# A two-helix minibinder against an Actinomycetes DUF2867 protein

The target, a DUF2867 domain-containing protein: MRFNDMNFSDGHYVQIPASWDAQEFTHRFLSATPPWVRVIMRVRNRVVQKMGFTVQPATKSTQLEVAVGSSAGPFTFTEVTDEHVIGGHKDKHIEFSSKFVVTAAEEGSTSARGGIETHAQPQSAVGKVYLTCIWPFHKILVPYMLRQVEIKP

The starting binder, 63 residues long: EDEDEDEDEDEVKKLLIKGARLGQAIVQEIAAEVFKEGLPSKDAIKFLKKANKYFTKLLAQLQ

The two are predicted to dock like this:
């Protein structure tokens, strides 16, 4: 395993429909949560809440709104454009941000490139413990969740 | 503050170990609950194996 995994930064990319802007991409990604992934989020949050964190899972897909000032659990959107959506969370223990990006493929292609770039920083010793325990879940889940919305042949 | 950096490195290592062990416990709880709810798809099992391997490797490197 590499030290880079402990700096809490990553990026993952897939092909998505060319008709999707970043708001559409973000909404579809956050809405495509399989039931077993919801179990993962529930158990994780239950355990880390005993550590003193107030971390909640994403909002239900029927109530998700990708707009500046709206929230999906602790994730608050701060920028929304056609090419990117930025959101994050900051408290006394952690700061994190994710950028959902869409880069259109040229030449009349029916696909574009969509990705998620995440950076997190511990703000305390408790935050470092928290991020260490959740980062491997993030590293494995985000690419998996991206494949749920990617274009298939 | 190089000397503090050295002590911070040891303290950081202890915190990483604590986080990794907590992560392992979370993997076990997720596995138990996924099976109890009848949700052990191939993807769920693959995820749990990958997560457990990650924490195991991290703990081995922190020694």
């Amino acid at each position: 395993m590499r030290f880079n995994d402990m700096n809490f930064s990553d990026g993952h990319y897939v092909q998505i429909p060319a008709s999707w802007d970043a708001q559409e991409f973000t909404h579809r990604f956050l809405s495509a949560t399989p039931p077993w992934v919801r179990v993962i989020m529930r158990v994780r949050n239950r355990v880390v809440q005993k550590m003193g964190f107030t971390v909640q899972p994403a909002t239900k897909s029927t109530q998700l709104e990708v707009a500046v000032g709206s929230s999906a659990g602790p994730f608050t959107f701060t920028e929304v454009t056609d090419e990117h959506v930025i959101g994050g969370h900051k408290d006394k223990h952690i700061e994190f941000s994710s950028k959902f990006v869409v880069t259109a493929a040229e030449e009349g292609s029916t696909s574009a490139r969509g990705g998620i770039e995440t950076h997190a920083q511990p703000q305390s010793a408790v935050g470092k413990v928290y991020l260490t325990c959740i980062w491997p879940f993030h590293k494995i889940l985000v690419p998996y969740m991206l494949r749920q919305v990617e274009i298939k042949p | 503050e190089d000397e503090d950096e050295d002590e911070d490195e040891d303290e950081v290592k202890k915190l990483l170990i604590k986080g990794a062990r907590l992560g392992q416990a979370i993997v076990q709880e997720i596995a138990a609950e996924v099976f109890k709810e009848g949700l052990p798809s191939k993807d769920a099992i693959k995820f749990l194996k990958k997560a457990n391997k990650y924490f195991t490797k991290l703990l081995a490197q922190l020694q």

The site is mostly helical and hydrophobic. It includes target Trp36, Ile40, Val43 and Val47 along one stretch and Val129, Cys133, Pro136, Phe137 and Ile140 along another, with Arg42 and Arg46 supplying positive charge. The binder covers it with two helices joined by a loop.

All structures and binding changes here are computed predictions, not measurements. Each variant makes one replacement in the running best, initially the starting binder, and is compared with it.

## The two binder helices

Say we engineer Ala51Val into helix 2: gain, loss or no real change? A predicted gain. Alanine reaches only target Phe137, whereas valine also meets Pro136 and Ile140. Its extra methyl groups probably fill hydrophobic space, although binder Leu22 loses contact with target Val47 and Met51. This variant becomes the running best.

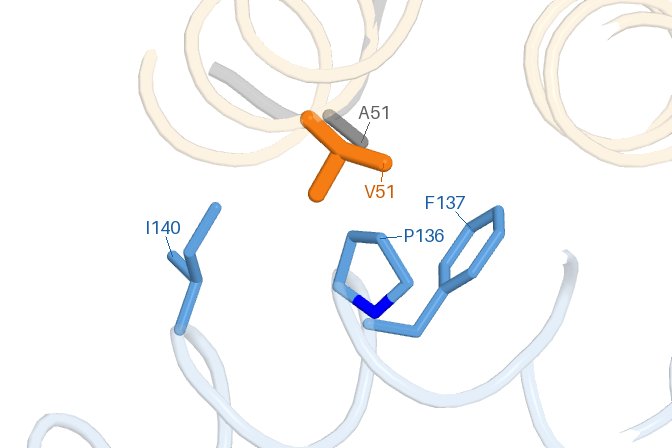
Ala51Val beside target Pro136, Phe137 and Ile140, with the old side chain gray, the new one orange and target residues blue. Only one of the repeated predictions is pictured each time, with dashes for its possible hydrogen bonds; the text goes by what most predictions agree on, which may be fewer bonds.

Is Val12Ile, early in helix 1, worth synthesizing for tighter binding? Probably not; predicted binding looks unchanged. Valine grazes target Phe3 and the longer isoleucine rests against it, but this peripheral contact seems to add little.

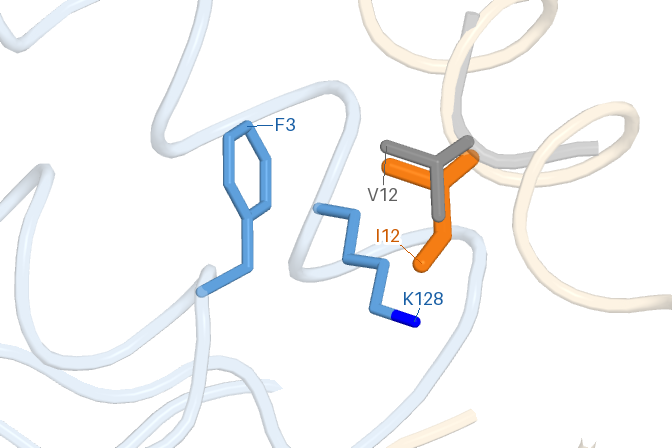
Val12Ile with target Phe3 and Lys128.

How does predicted affinity respond to Lys50Trp in helix 2? It falls sharply. Lysine lies against target Ile140, and tryptophan keeps that contact while adding Pro136. Binder Val51, however, loses Ile140. The bulky ring may disturb its neighbor's fit, though the contacts alone hardly explain so large a drop.

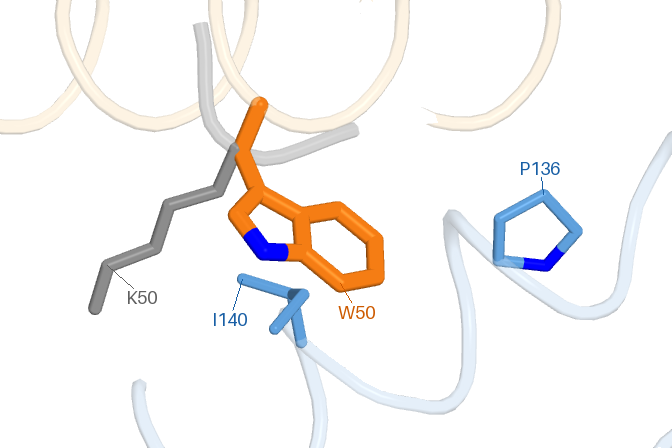
Lys50Trp with target Pro136 and Ile140.

Does Leu15Gln in helix 1 reduce affinity? No, predicted affinity seems steady. Glutamine meets the same target residues as leucine: Ala125, Lys128 and Val129. This spot may be exposed enough to accept a polar side chain of similar size.

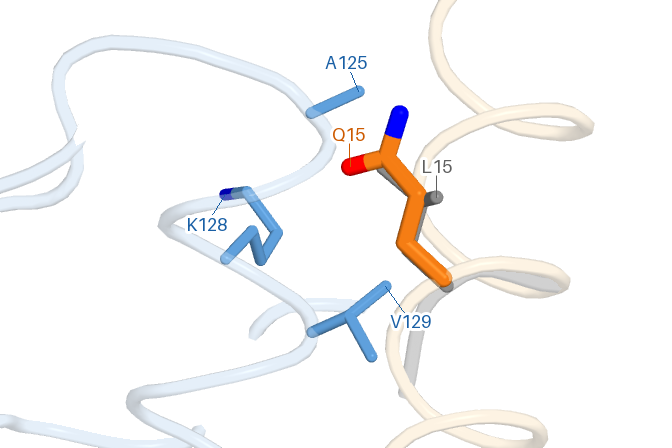
Leu15Gln with target Ala125, Lys128 and Val129.

## Around target Phe137

Is Ile26Met in helix 1 likely to strengthen binding? Yes, the prediction improves. Isoleucine contacts target Val47 and Phe137; methionine keeps both and adds Val43 and Arg44. Binder Leu22 also regains target Val47 and Met51. A longer, unbranched side chain plausibly fits better between these target helices. Met26 joins Val51 in the running best.

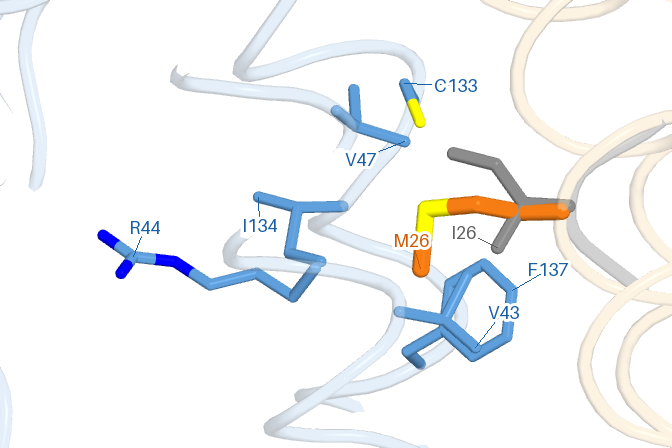
Ile26Met among target Val43, Arg44, Val47, Cys133, Ile134 and Phe137.

Which way does Phe55Arg in helix 2 shift affinity? Downward, by prediction. Phenylalanine covers target Cys133, Pro136 and Phe137, while arginine finds no stable partner. A charged group is probably a poor substitute for a ring on this nonpolar patch. Binder Lys50 also ends up near target Arg147, which may add repulsion.

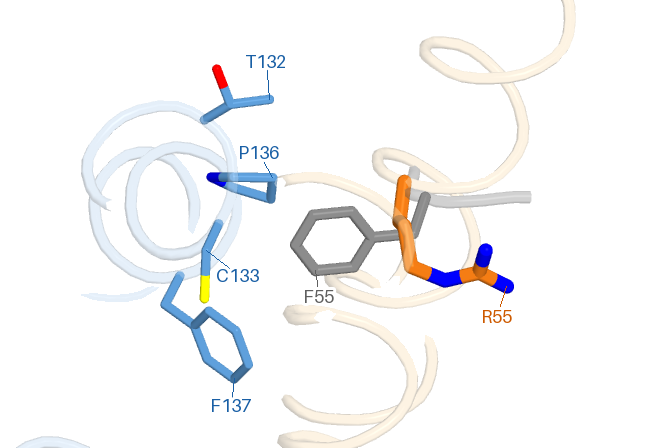
Phe55Arg with target Thr132, Cys133, Pro136 and Phe137.

## Near the target's N-terminus

Suppose we put Leu58Lys into helix 2: what happens to binding? No real change is predicted. Leucine's contact with target Met6 disappears, and lysine only brushes Thr132. The Met6 contact therefore seems dispensable.

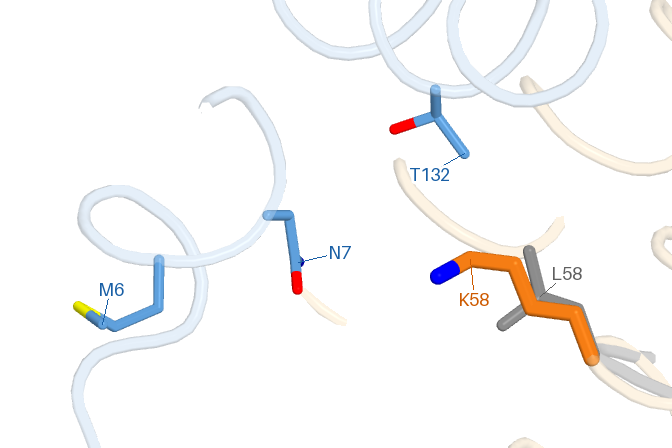
Leu58Lys with target Met6, Asn7 and Thr132.

Would Asp4Leu, in the binder's acidic tail, be worth making for a tighter grip? Probably not; computed binding stays about level. Aspartate has no lasting target contact, and leucine settles against target Arg2. A contact between two likely flexible chain ends may do little to hold the complex.

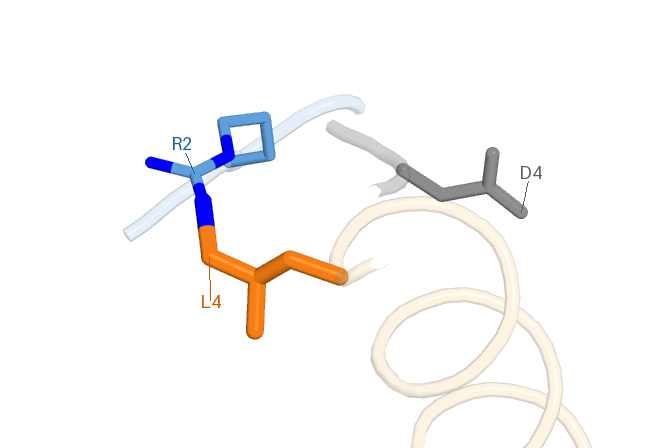
Asp4Leu with target Arg2.

What does Val12Ile do to predicted affinity now that Met26 is present? It holds steady. Valine skims target Lys128, and isoleucine skims both Lys128 and Asn4. Binder Lys13, Leu16 and Leu62 pick up target Phe3, with no evident benefit.

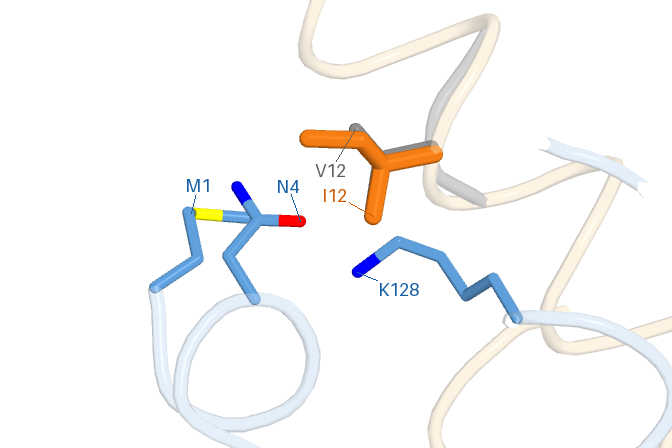
Val12Ile with target Met1, Asn4 and Lys128.

Does Leu16Met in helix 1 weaken binding? No, modelled affinity is about the same. Leucine contacts target Thr132, and methionine extends to Phe3 and Met6 as well. Again, reaching the target's N-terminal segment seems to count for little.

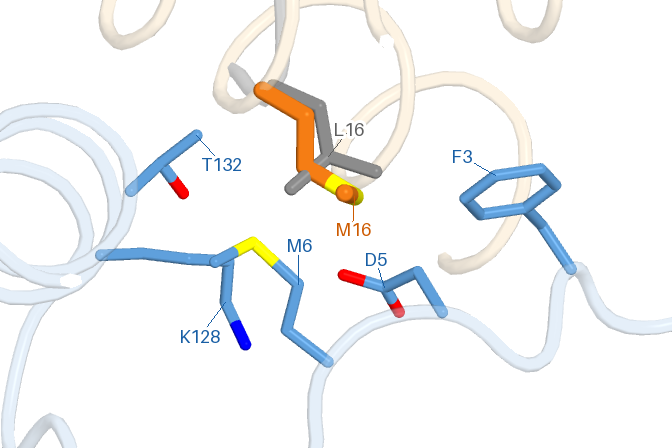
Leu16Met with target Phe3, Asp5, Met6, Lys128 and Thr132.

Is Lys13Arg in helix 1 likely to tighten binding? No, it is predicted to be neutral. The positive charge is preserved, and neither side chain engages the target consistently.

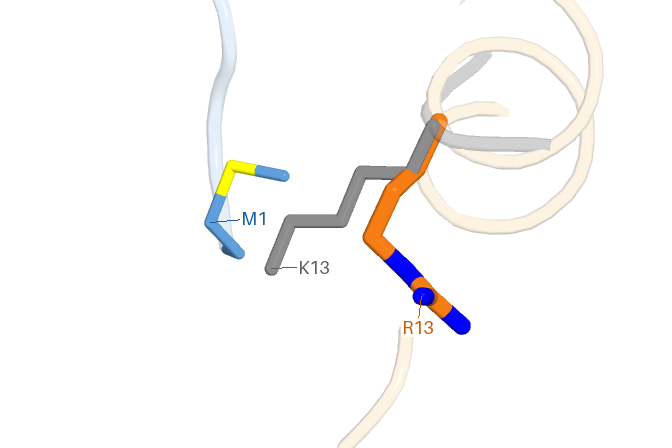
Lys13Arg with target Met1.

## The helix faces and connecting loop

In which direction does Val27Ala in helix 1 move affinity? Neither; predicted affinity is essentially unchanged. Alanine still reaches target Phe137, as valine does, which may explain the tolerance. Binder Met26 loses target Val43 at no apparent cost.

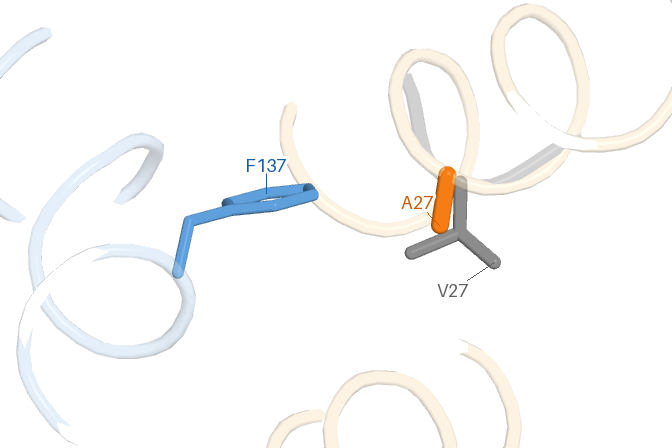
Val27Ala with target Phe137.

Say we build Gly19Phe into helix 1: gain, loss or neither? A large predicted loss. Glycine sits in light contact with target Val129, Thr132 and Cys133. Phenylalanine presses against target Met51 and Val129, but binder Leu15, Lys18 and Leu22 lose target Lys128, Val129 and Cys133, respectively. The ring probably wedges apart helices that glycine allows to approach closely.

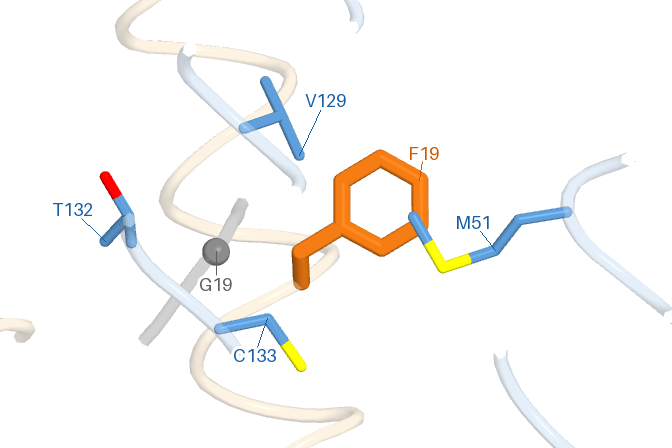
Gly19Phe with target Met51, Val129, Thr132 and Cys133.

Is Leu39Met, in the connecting loop, worth synthesizing to improve binding? Probably not; the prediction hardly moves. Both hydrophobic side chains lie against target Pro35 and Trp36, apparently doing the same job.

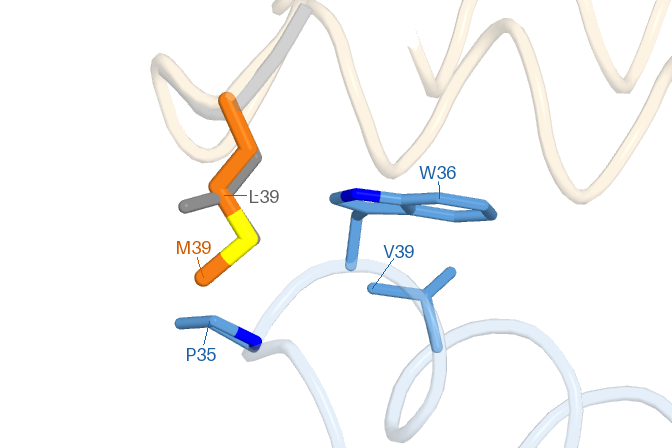
Leu39Met with target Pro35, Trp36 and Val39.

How does predicted affinity change with Leu22Ala in helix 1? It stays about the same. Leucine spans target Val47, Met51 and Cys133, while alanine keeps only Cys133, and binder Met26 loses target Val43. The contacts do not explain why shedding this much hydrophobic packing is tolerated.

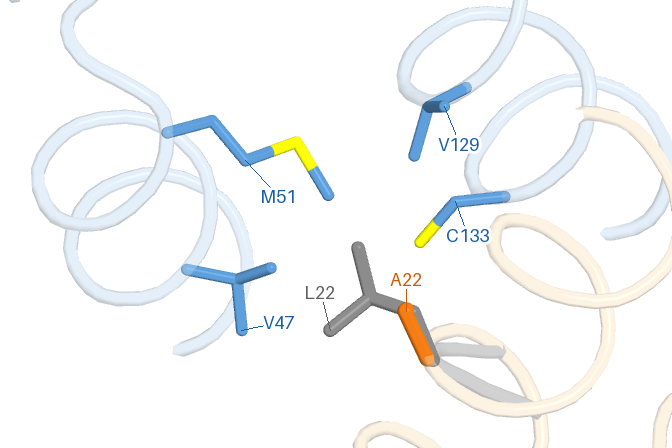
Leu22Ala with target Val47, Met51, Val129 and Cys133.

Does Ser41Thr in the connecting loop lower affinity? No, computed affinity seems steady. Both small polar residues merely graze target Trp36, so the added methyl group appears to have little to do.

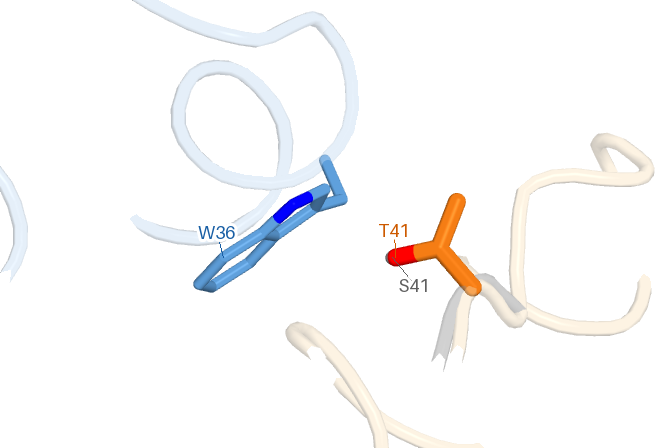
Ser41Thr with target Trp36.

Is Tyr54His in helix 2 likely to strengthen binding? No, it is expected to be neutral. Tyrosine contacts target Met6 and Pro136; histidine retains Pro136 and trades Met6 for Ile140. Either ring seems adequate beside the proline.

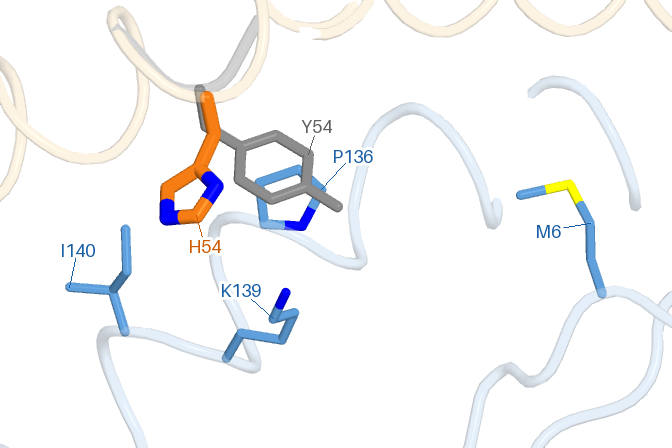
Tyr54His with target Met6, Pro136, Lys139 and Ile140.

Which way does Val27Ile in helix 1 shift affinity? Neither way, by prediction. Isoleucine meets target Phe137 just as valine and alanine do, suggesting that this position is forgiving about aliphatic size.

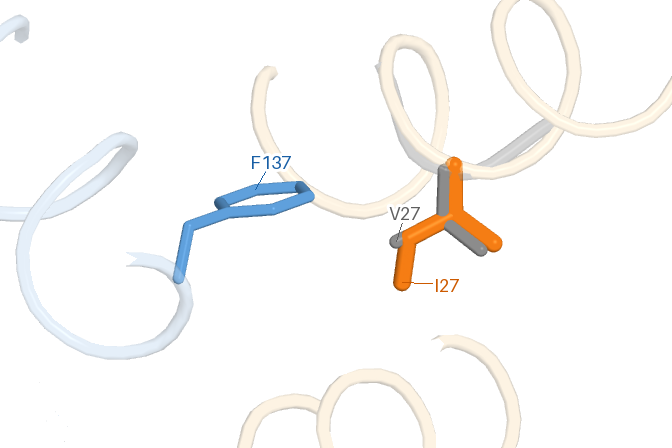
Val27Ile with target Phe137.

## What this target wants

The best design overall is Ile26Met+Ala51Val. Its interface is modelled with confidence, and it is predicted to bind far better than the starting binder.

Its sequence: EDEDEDEDEDEVKKLLIKGARLGQAMVQEIAAEVFKEGLPSKDAIKFLKKVNKYFTKLLAQLQ

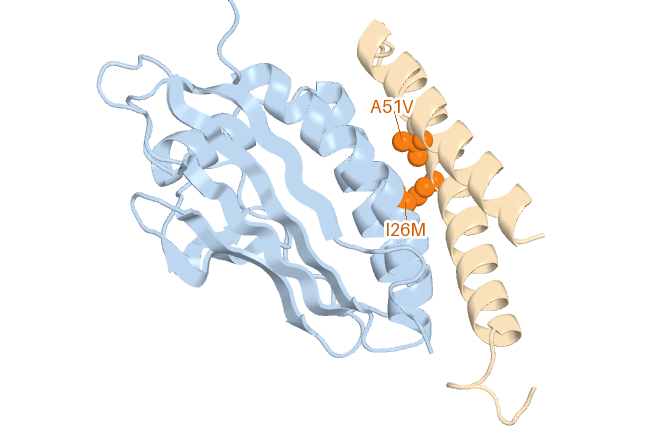
The final complex, with the target pale blue, the binder pale orange and the side chains that differ from the start as orange spheres.

The predictions favor well-fitted hydrophobic side chains around target Phe137. On the binder, that means a flexible methionine at 26, a compact valine at 51 and phenylalanine kept at 55. Binder Ile30 and Phe47 complete this cluster. Toward its edges, binder Glu29, Glu33 and Glu37 form salt bridges with target Arg42 or Arg46, and binder Asp43 hydrogen-bonds to target Tyr144. No variant replaces these six residues, so their importance is inferred from the modelled structure alone.

The predictions also favor leaving room where the helices meet, with glycine at binder position 19. The replacements to avoid are phenylalanine there, tryptophan at 50 and arginine at 55. Binder positions 15, 22, 27, 39, 41, 54 and 58 tolerate the alternatives tried, and extra contacts with the target's N-terminal segment bring no predicted gain.